Q: A loop glycine in the sulfur reduction protein DsrE, from Oscillospiraceae, offers its backbone to two loops of a nanobody. Both chains are numbered sequentially, with no antibody scheme.

The target is: MKVLYHVDQVEAWQLAAGNALNMEEYCRREEVPCQMEIVANGPAVKGLVEPAAPYLSALAELAQGGTVVAACQNALRANQIDPQRLPGFVRVVPAGVVEIAQRQEEGFSYIKP

The starting nanobody is: QVQLQESGGGLVQPGGSLRLSCTASESLFKIFLVGWYRQISGKERELVARILYVGSKPDYSDSVKGRFTITRDNTKNTVYLQMNSLKRGDTAVYYCNAQRYYDGERENIWGQGTQVTVSS

Predicted complex (target, then binder):
């Protein structure tokens, strides 16, 4: 199971995190391989520098389980966010749209919560 | 560059207790996962306990569950391992480990290790 979640709005983070947790549980229960990535671009990157955000613990747990949480460098720049402010589980990628396209070429299913 | 400073190892009798400390040179927010591994002589390094900076329950190996407790103090960038009801089989070198993304890659950072010896 290869799944890519695209988050481009801050308000979508709660649903995206919940969907990814449900997929992880499904894959564990059904004993199928699970490979997931969450890519944030646009304004959504602002949600990754909010320490009190309720979805951050879910994202950290997903990352511990092997899920990649990626932030678009161009989006960070556009929102004036220093990458050093990001949590340690966040991977910075050069361009979010390139990451999204490359994962789909690798057979990832695209989900936009 | 993150550095980890360990302390608290030593010699203890079976049934005794020890408390290990691991202090990071940077904020735990920048280190998403911190924990303890151990290497029993002649064996591979194995997970003991680990904890996320945010939220969630600690993760324990089955062999220490109920006897060891991992906690964190984010204001001191420190993670503690309280080891109770120690057994001779807990004798090992205990290593602090931190994980983060750095420059696009997952990085593992290790302490130098501290010896715990359980012996009568």
């Amino acid at each position: 199971m290869k799944v890519l979640y695209h988050v481009d709005q801050v308000e979508a983070w709660q649903l995206a995190a919940g969907n990814a947790l449900n997929m992880e549980e499904y894959c564990r229960r059904e004993e199928v391989p699970c490979q997931m990535e969450i890519v944030a671009n646009g304004p959504a990157v602002k949600g990754l520098v909010e320490p009190a955000a309720p979805y951050l613990s879910a994202l950290a747990e997903l990352a511990q389980g092997g899920t990649v949480v990626a932030a678009c460098q161009n989006a960070l720049r556009a929102n004036q966010i220093d990458p050093q402010r990001l949590p340690g589980f966040v991977r910075v990628v050069p361009a979010g749209v390139v990451e999204i396209a490359q994962r789909q070429e690798e057979g990832f299913s695209y989900i936009k919560p | 560059q993150v550095q980890l400073q360990e302390s608290g190892g030593g010699l203890v009798q079976p049934g005794g207790s020890l408390r290990l400390s691991c202090t990071a040179s940077e904020s735990l927010f920048k280190i998403f996962l911190v924990g303890w591994y151990r290497q029993i002589s002649g064996k591979e390094r194995e997970l003991v306990a680990r904890i996320l900076y945010v939220g969630s329950k600690p993760d324990y190996s089955d062999s220490v569950k109920g006897r060891f407790t991992i906690t964190r103090d984010n204001t001191k960038n420190t993670v503690y391992l309280q080891m109770n009801s120690l057994k001779r089989g807990d004798t090992a070198v205990y290593y602090c480990n931190a994980q983060r993304y750095y420059d696009g890659e997952r990085e593992n950072i290790w302490g130098q290790g501290t010896q715990v010896t359980v012996s009568s």

How do they meet?

A: Every structure and outcome here is a computational prediction, and none has been measured. That glycine, target G88, forms backbone hydrogen bonds with binder F29 in CDR1 and Y101 in CDR3. CDR2 lies against the target helix bearing S57, A60, E61 and Q64. This nanobody is the current lead, and each variant makes one substitution in whichever design then holds that place.

Q: How would you characterise the impact of F29→D on the bound state?

A: It is predicted to be destabilised. Binder F29 rests on target L86 and P87, and the variant has no reliable pose. A charged carboxylate probably suits that nonpolar patch poorly.

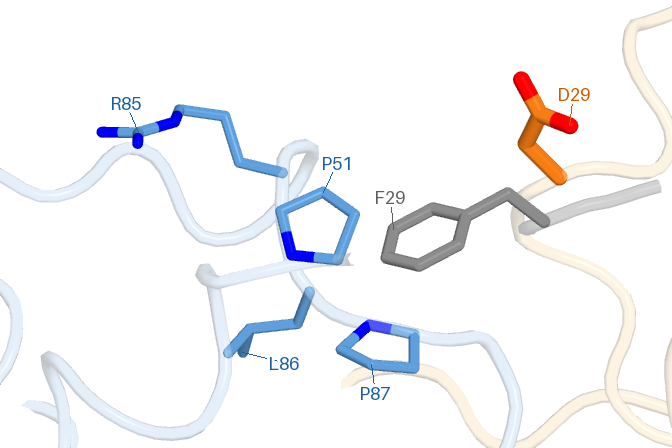
F29→D overlaid on the lead's pose, with the old side chain gray, the new one orange and target P51, L86 and P87 blue. In every panel, a dashed line is a polar contact in that particular model; a bond that most other predictions lack is treated as absent in the text.

Q: True or false: relative to the current lead, G104→Y would favor binding.

A: False; it is expected to disfavor binding. The backbone of binder G104, in CDR3, hydrogen-bonds to target R91. The variant's placement is uncertain, but a bulky ring may crowd the target strand or restrict the loop.

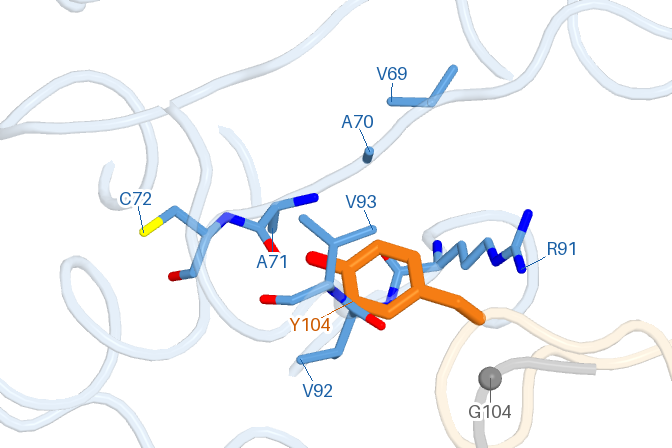
G104→Y overlaid on the lead's pose, near target R91, V92 and V93.

Q: What's Y101→Q likely to do to binding?

A: Diminish it, the prediction says. Binder Y101 lies across target F89, V90 and R91. Glutamine yields no dependable pose and presumably cannot replace that broad aromatic face.

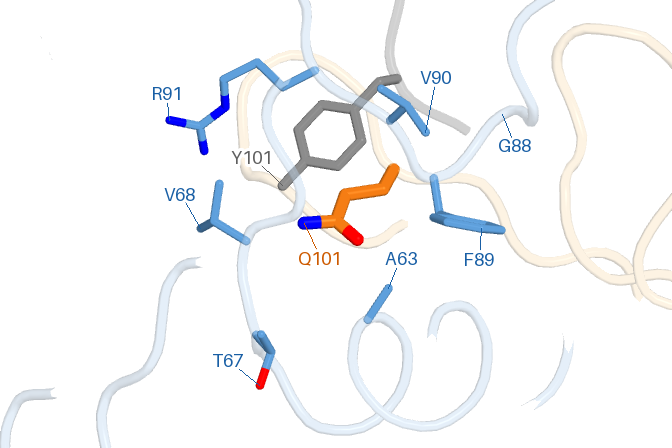
Y101→Q beside target F89, V90 and R91.

Q: How does V54→A affect the bound state?

A: The modelled complex is destabilised. Binder V54, in CDR2, touches S57 on the target helix. Alanine may be too short to reach, though its contacts are unresolved.

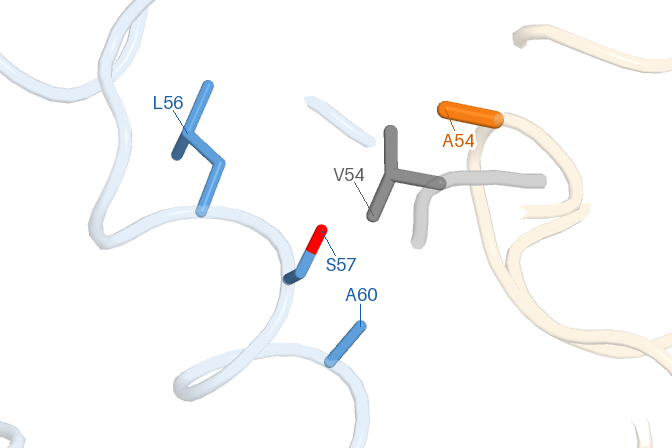
V54→A beside target L56, S57 and A60.

Q: True or false: F32→Y would favor binding.

A: False; predicted binding weakens. Binder F32, in CDR1, sits between A63 of the target helix and G88 and F89 of the target loop. No trustworthy pose emerges, but the added hydroxyl may lack room or a polar partner.

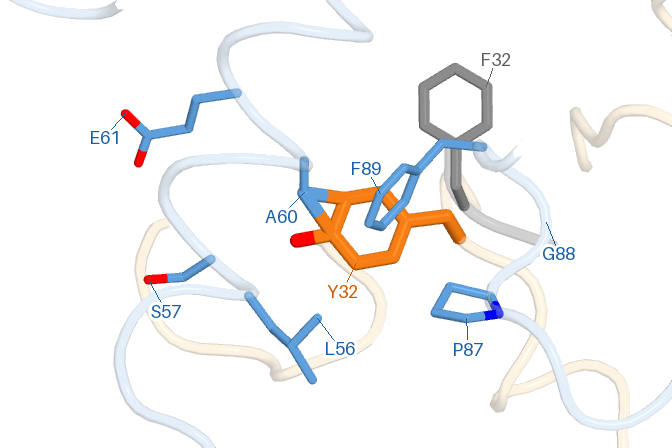
F32→Y near target A60, G88 and F89.

Q: What's F29→S likely to do?

A: It is expected to diminish binding. The variant cannot be placed reliably, and a small polar serine probably leaves target L86 and P87 uncovered.

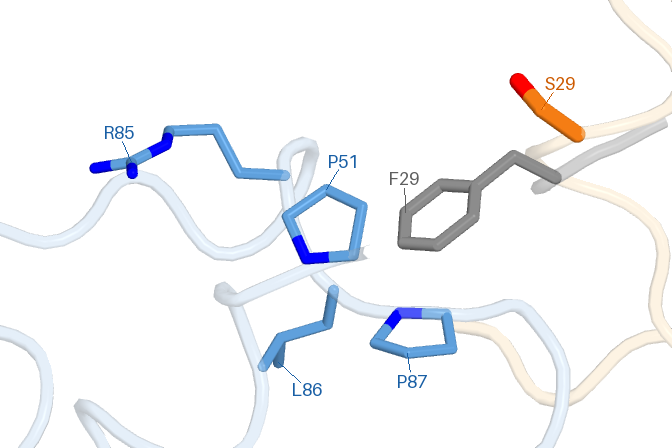
F29→S overlaid on the lead's pose, near target P51, L86 and P87.

Q: What is the impact of Y101→V on the bound state?

A: It is computed to be less stable, with no clear pose. Valine is hydrophobic but short, so this result and the glutamine one suggest that target F89, V90 and R91 call for the ring's reach and flat shape.

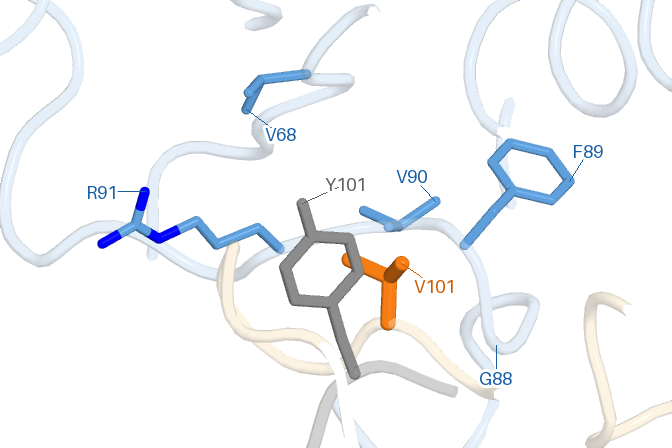
Y101→V overlaid on the lead's pose, near target F89, V90 and R91.

Q: True or false: K30→R would favor binding.

A: True, by prediction, and this variant becomes the current lead. Binder K30, in CDR1, only grazes target Q84 and G88. Arginine lies against Q84 and hydrogen-bonds to both its side chain and its backbone, plausibly because the guanidinium group spreads its donors more widely. Elsewhere, binder F29 gains contact with target P51, while binder R50 loses contact with target Q64.

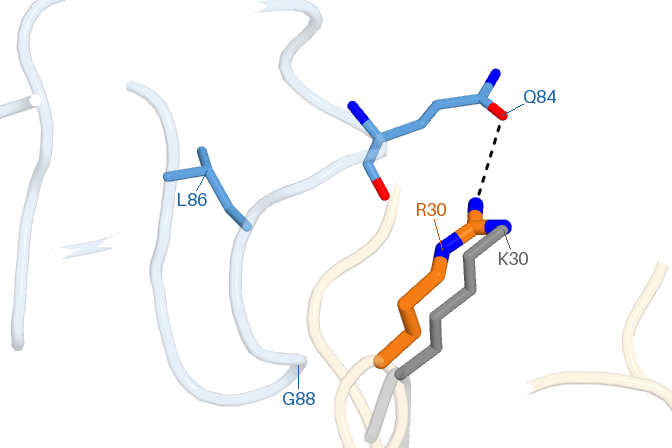
K30→R beside target Q84, L86 and G88.

Q: With R30 carried forward, what's F32→A likely to do?

A: Greatly diminish predicted binding. In this lead, binder F32 touches target A63, Q64, G88 and F89. The variant's geometry is uncertain, but a methyl group would probably leave a gap between helix and loop.

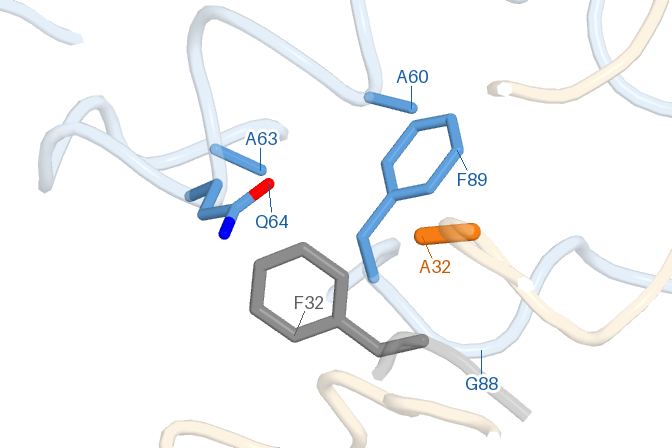
F32→A among target A63, Q64, G88 and F89.

Q: How would you characterise the bound state after G55→T?

A: Destabilised, as modelled. Binder G55, in CDR2, merely brushes target S57 and E61, and threonine gives no reliable pose, so contacts do not explain the loss. The turn may need glycine's backbone freedom.

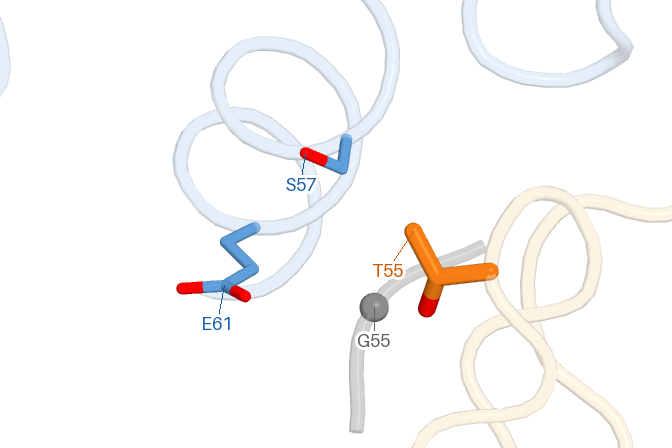
G55→T near target S57 and E61.

Q: True or false: F29→S would favor binding now that R30 is present.

A: False; it is predicted to disfavor binding strongly. Binder F29 here covers target P51 and P87. Serine again leaves the pose undetermined, and the arginine next door apparently cannot make up for the ring.

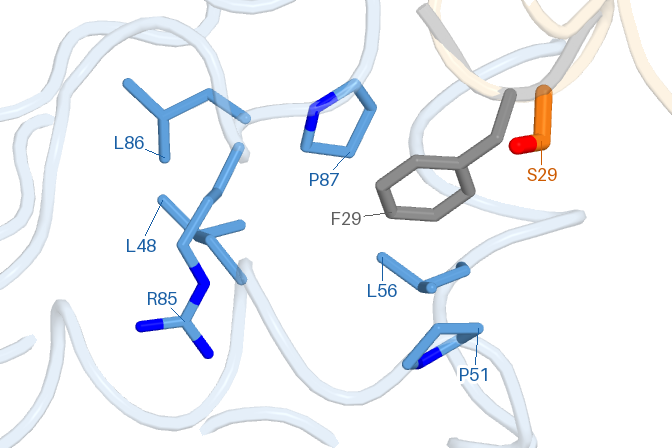
F29→S overlaid on the lead's pose, near target P51, L56 and P87.

Q: What should F32→L do to binding?

A: Diminish it sharply, by computation. Leucine keeps the hydrophobic character, yet no convincing pose results. The space between target A63, Q64, G88 and F89 seems to select for shape too.

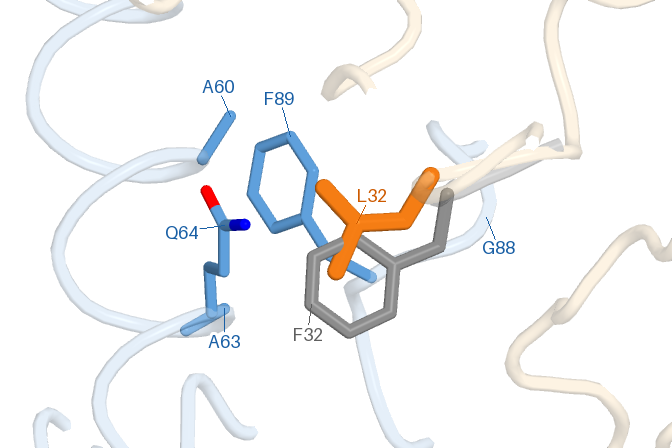
F32→L overlaid on the lead's pose, among target A63, Q64, G88 and F89.

Q: How does the bound state respond to G104→I?

A: It is predicted to be greatly destabilised. The variant cannot be positioned with confidence, but a branched residue may distort the backbone that bonds to target R91.

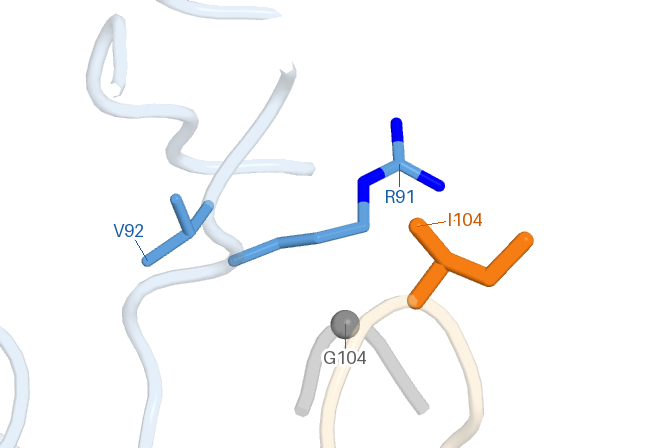
G104→I beside target R91 and V92.

Q: True or false: F32→N would improve on the current lead.

A: False; expected binding is far weaker. Its contacts are unknown, but a short polar amide seems a poor replacement for a ring against target A63 and F89.

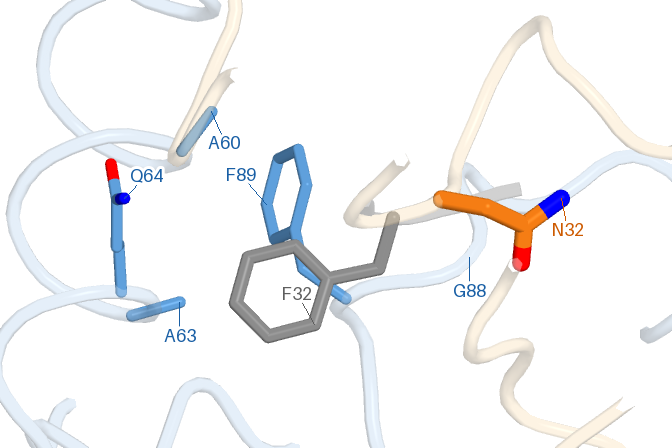
F32→N overlaid on the lead's pose, among target A63, Q64, G88 and F89.

Q: What's V54→T likely to do to binding?

A: Greatly enhance it, according to the prediction, making this the current lead. Threonine touches target S57 just as valine does, while binder S56 regains a hydrogen bond to target E61 seen in the starting design. Threonine keeps the branching that alanine lacks and adds a hydroxyl, which may suit this polar helix face. The contacts alone do not explain so large a gain.

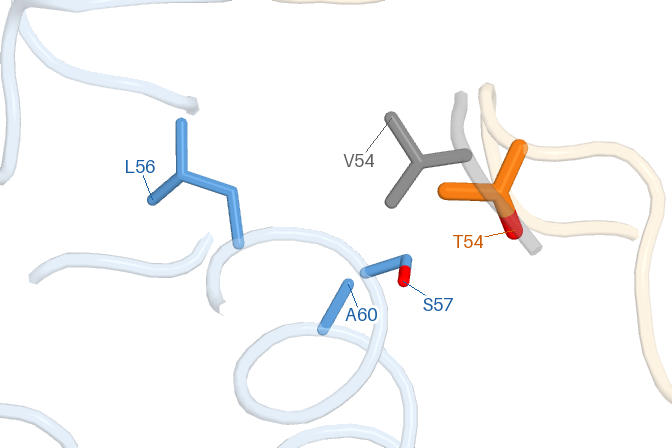
V54→T beside target L56, S57 and A60.

Q: With R30 and T54 in place, how does F29→L affect the bound state?

A: The modelled complex is strongly destabilised. Binder F29 nestles against target P51, L56 and P87 and bonds to the G88 backbone, whereas leucine only skims P87 and G88. Binder Y53 picks up target A60, but binder F32 loses target Q64, and binder S56 loses its bond to target E61. Leucine may underfill the patch and let the nanobody shift.

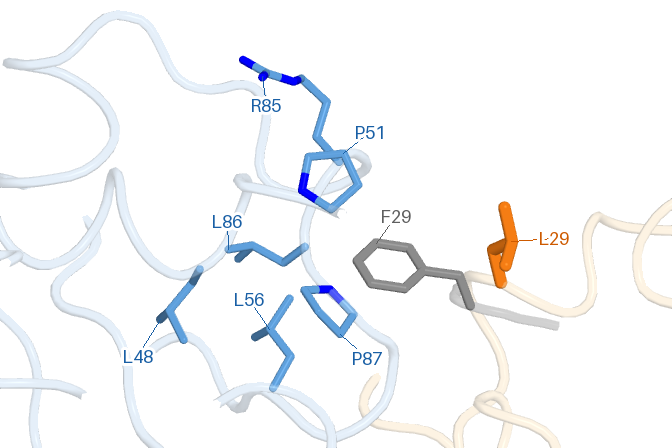
F29→L near target P51, L56 and P87.

Q: True or false: F32→A would favor binding in this lead.

A: False; predicted binding again falls steeply, with no credible pose. T54 apparently cannot offset removing the ring from target A63, Q64, G88 and F89.

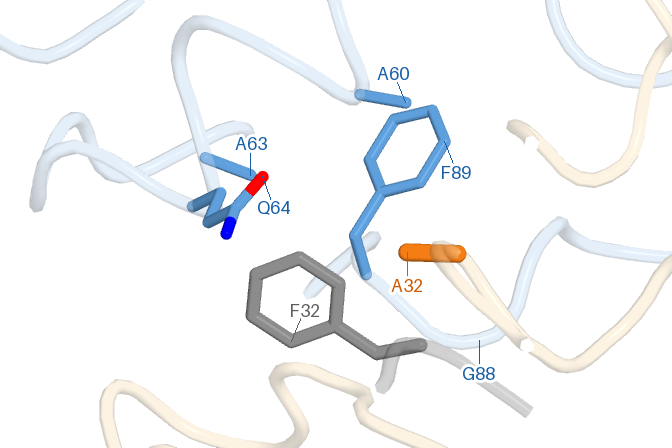
F32→A among target A60, A63, Q64 and F89.

Q: What's the likely effect of G104→T?

A: Diminished binding is expected. The backbone hydrogen bond to target R91 disappears, and threonine makes only glancing contact with R91 and V92. Binder D103 gains a backbone bond to target V92, seemingly too little compensation. As with tyrosine and isoleucine, a side chain here may disturb the loop's shape.

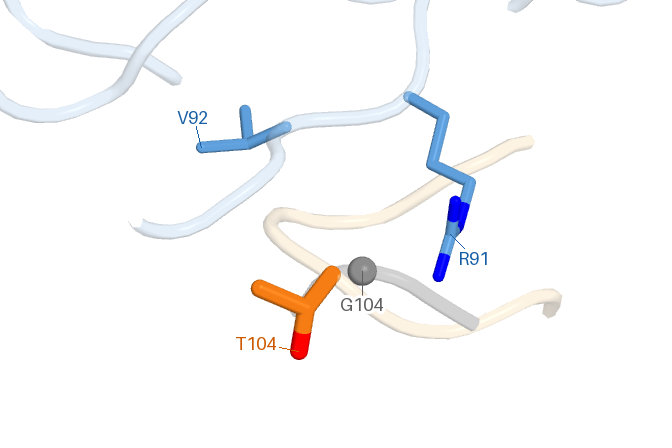
G104→T beside target R91 and V92.

Q: How would you characterise the impact of K57→R?

A: The predicted stability is essentially unaltered, so the current lead stays. Binder K57, in CDR2, already lies against target E61 and forms a salt bridge with it. Arginine keeps both contacts, adding a salt bridge to target E24 and a backbone hydrogen bond to target Q64. The cost of shedding water may cancel those additions.

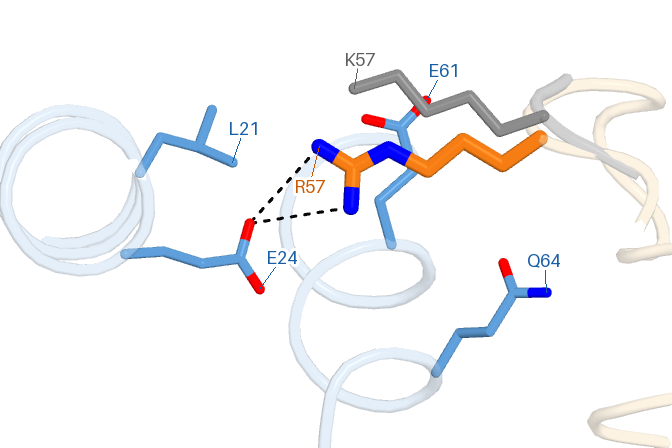
K57→R near target E24, E61 and Q64.

Q: Which design comes out best overall?

A: The one carrying K30→R and V54→T. It is predicted to bind far better than the start, with moderate confidence in the modelled interface.

Its sequence is: QVQLQESGGGLVQPGGSLRLSCTASESLFRIFLVGWYRQISGKERELVARILYTGSKPDYSDSVKGRFTITRDNTKNTVYLQMNSLKRGDTAVYYCNAQRYYDGERENIWGQGTQVTVSS

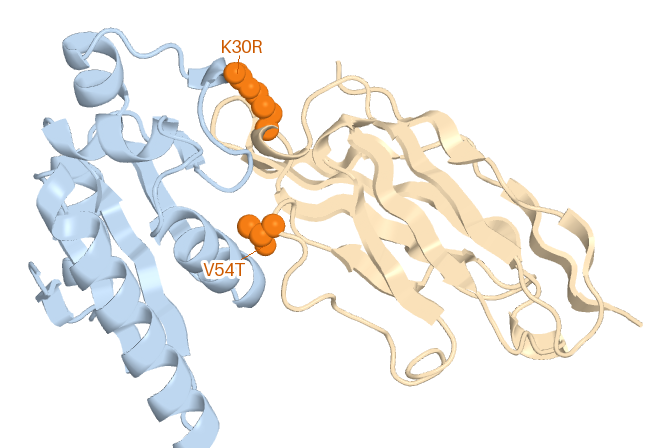
The final complex, with the target pale blue, the binder pale orange and the side chains from K30→R and V54→T as orange spheres.

Q: What does this target want from a binder?

A: The predictions favor three aromatic side chains around target G88. Binder F29 covers target P51, L56 and P87, binder F32 spans helix and loop, and binder Y101 lies along target F89 to R91. F29 and Y101 also bond to G88 through their backbones.

Around that core, they favor polar partners: arginine at binder position 30 for target Q84, threonine at 54 against target S57, and binder S56 with lysine or arginine at 57 for target E61.

They disfavor trading the rings for smaller, aliphatic or polar groups, and even adding a hydroxyl to binder F32. They also argue against trimming position 54 to alanine, and for keeping binder G55 and G104, where every replacement tried lowers predicted binding.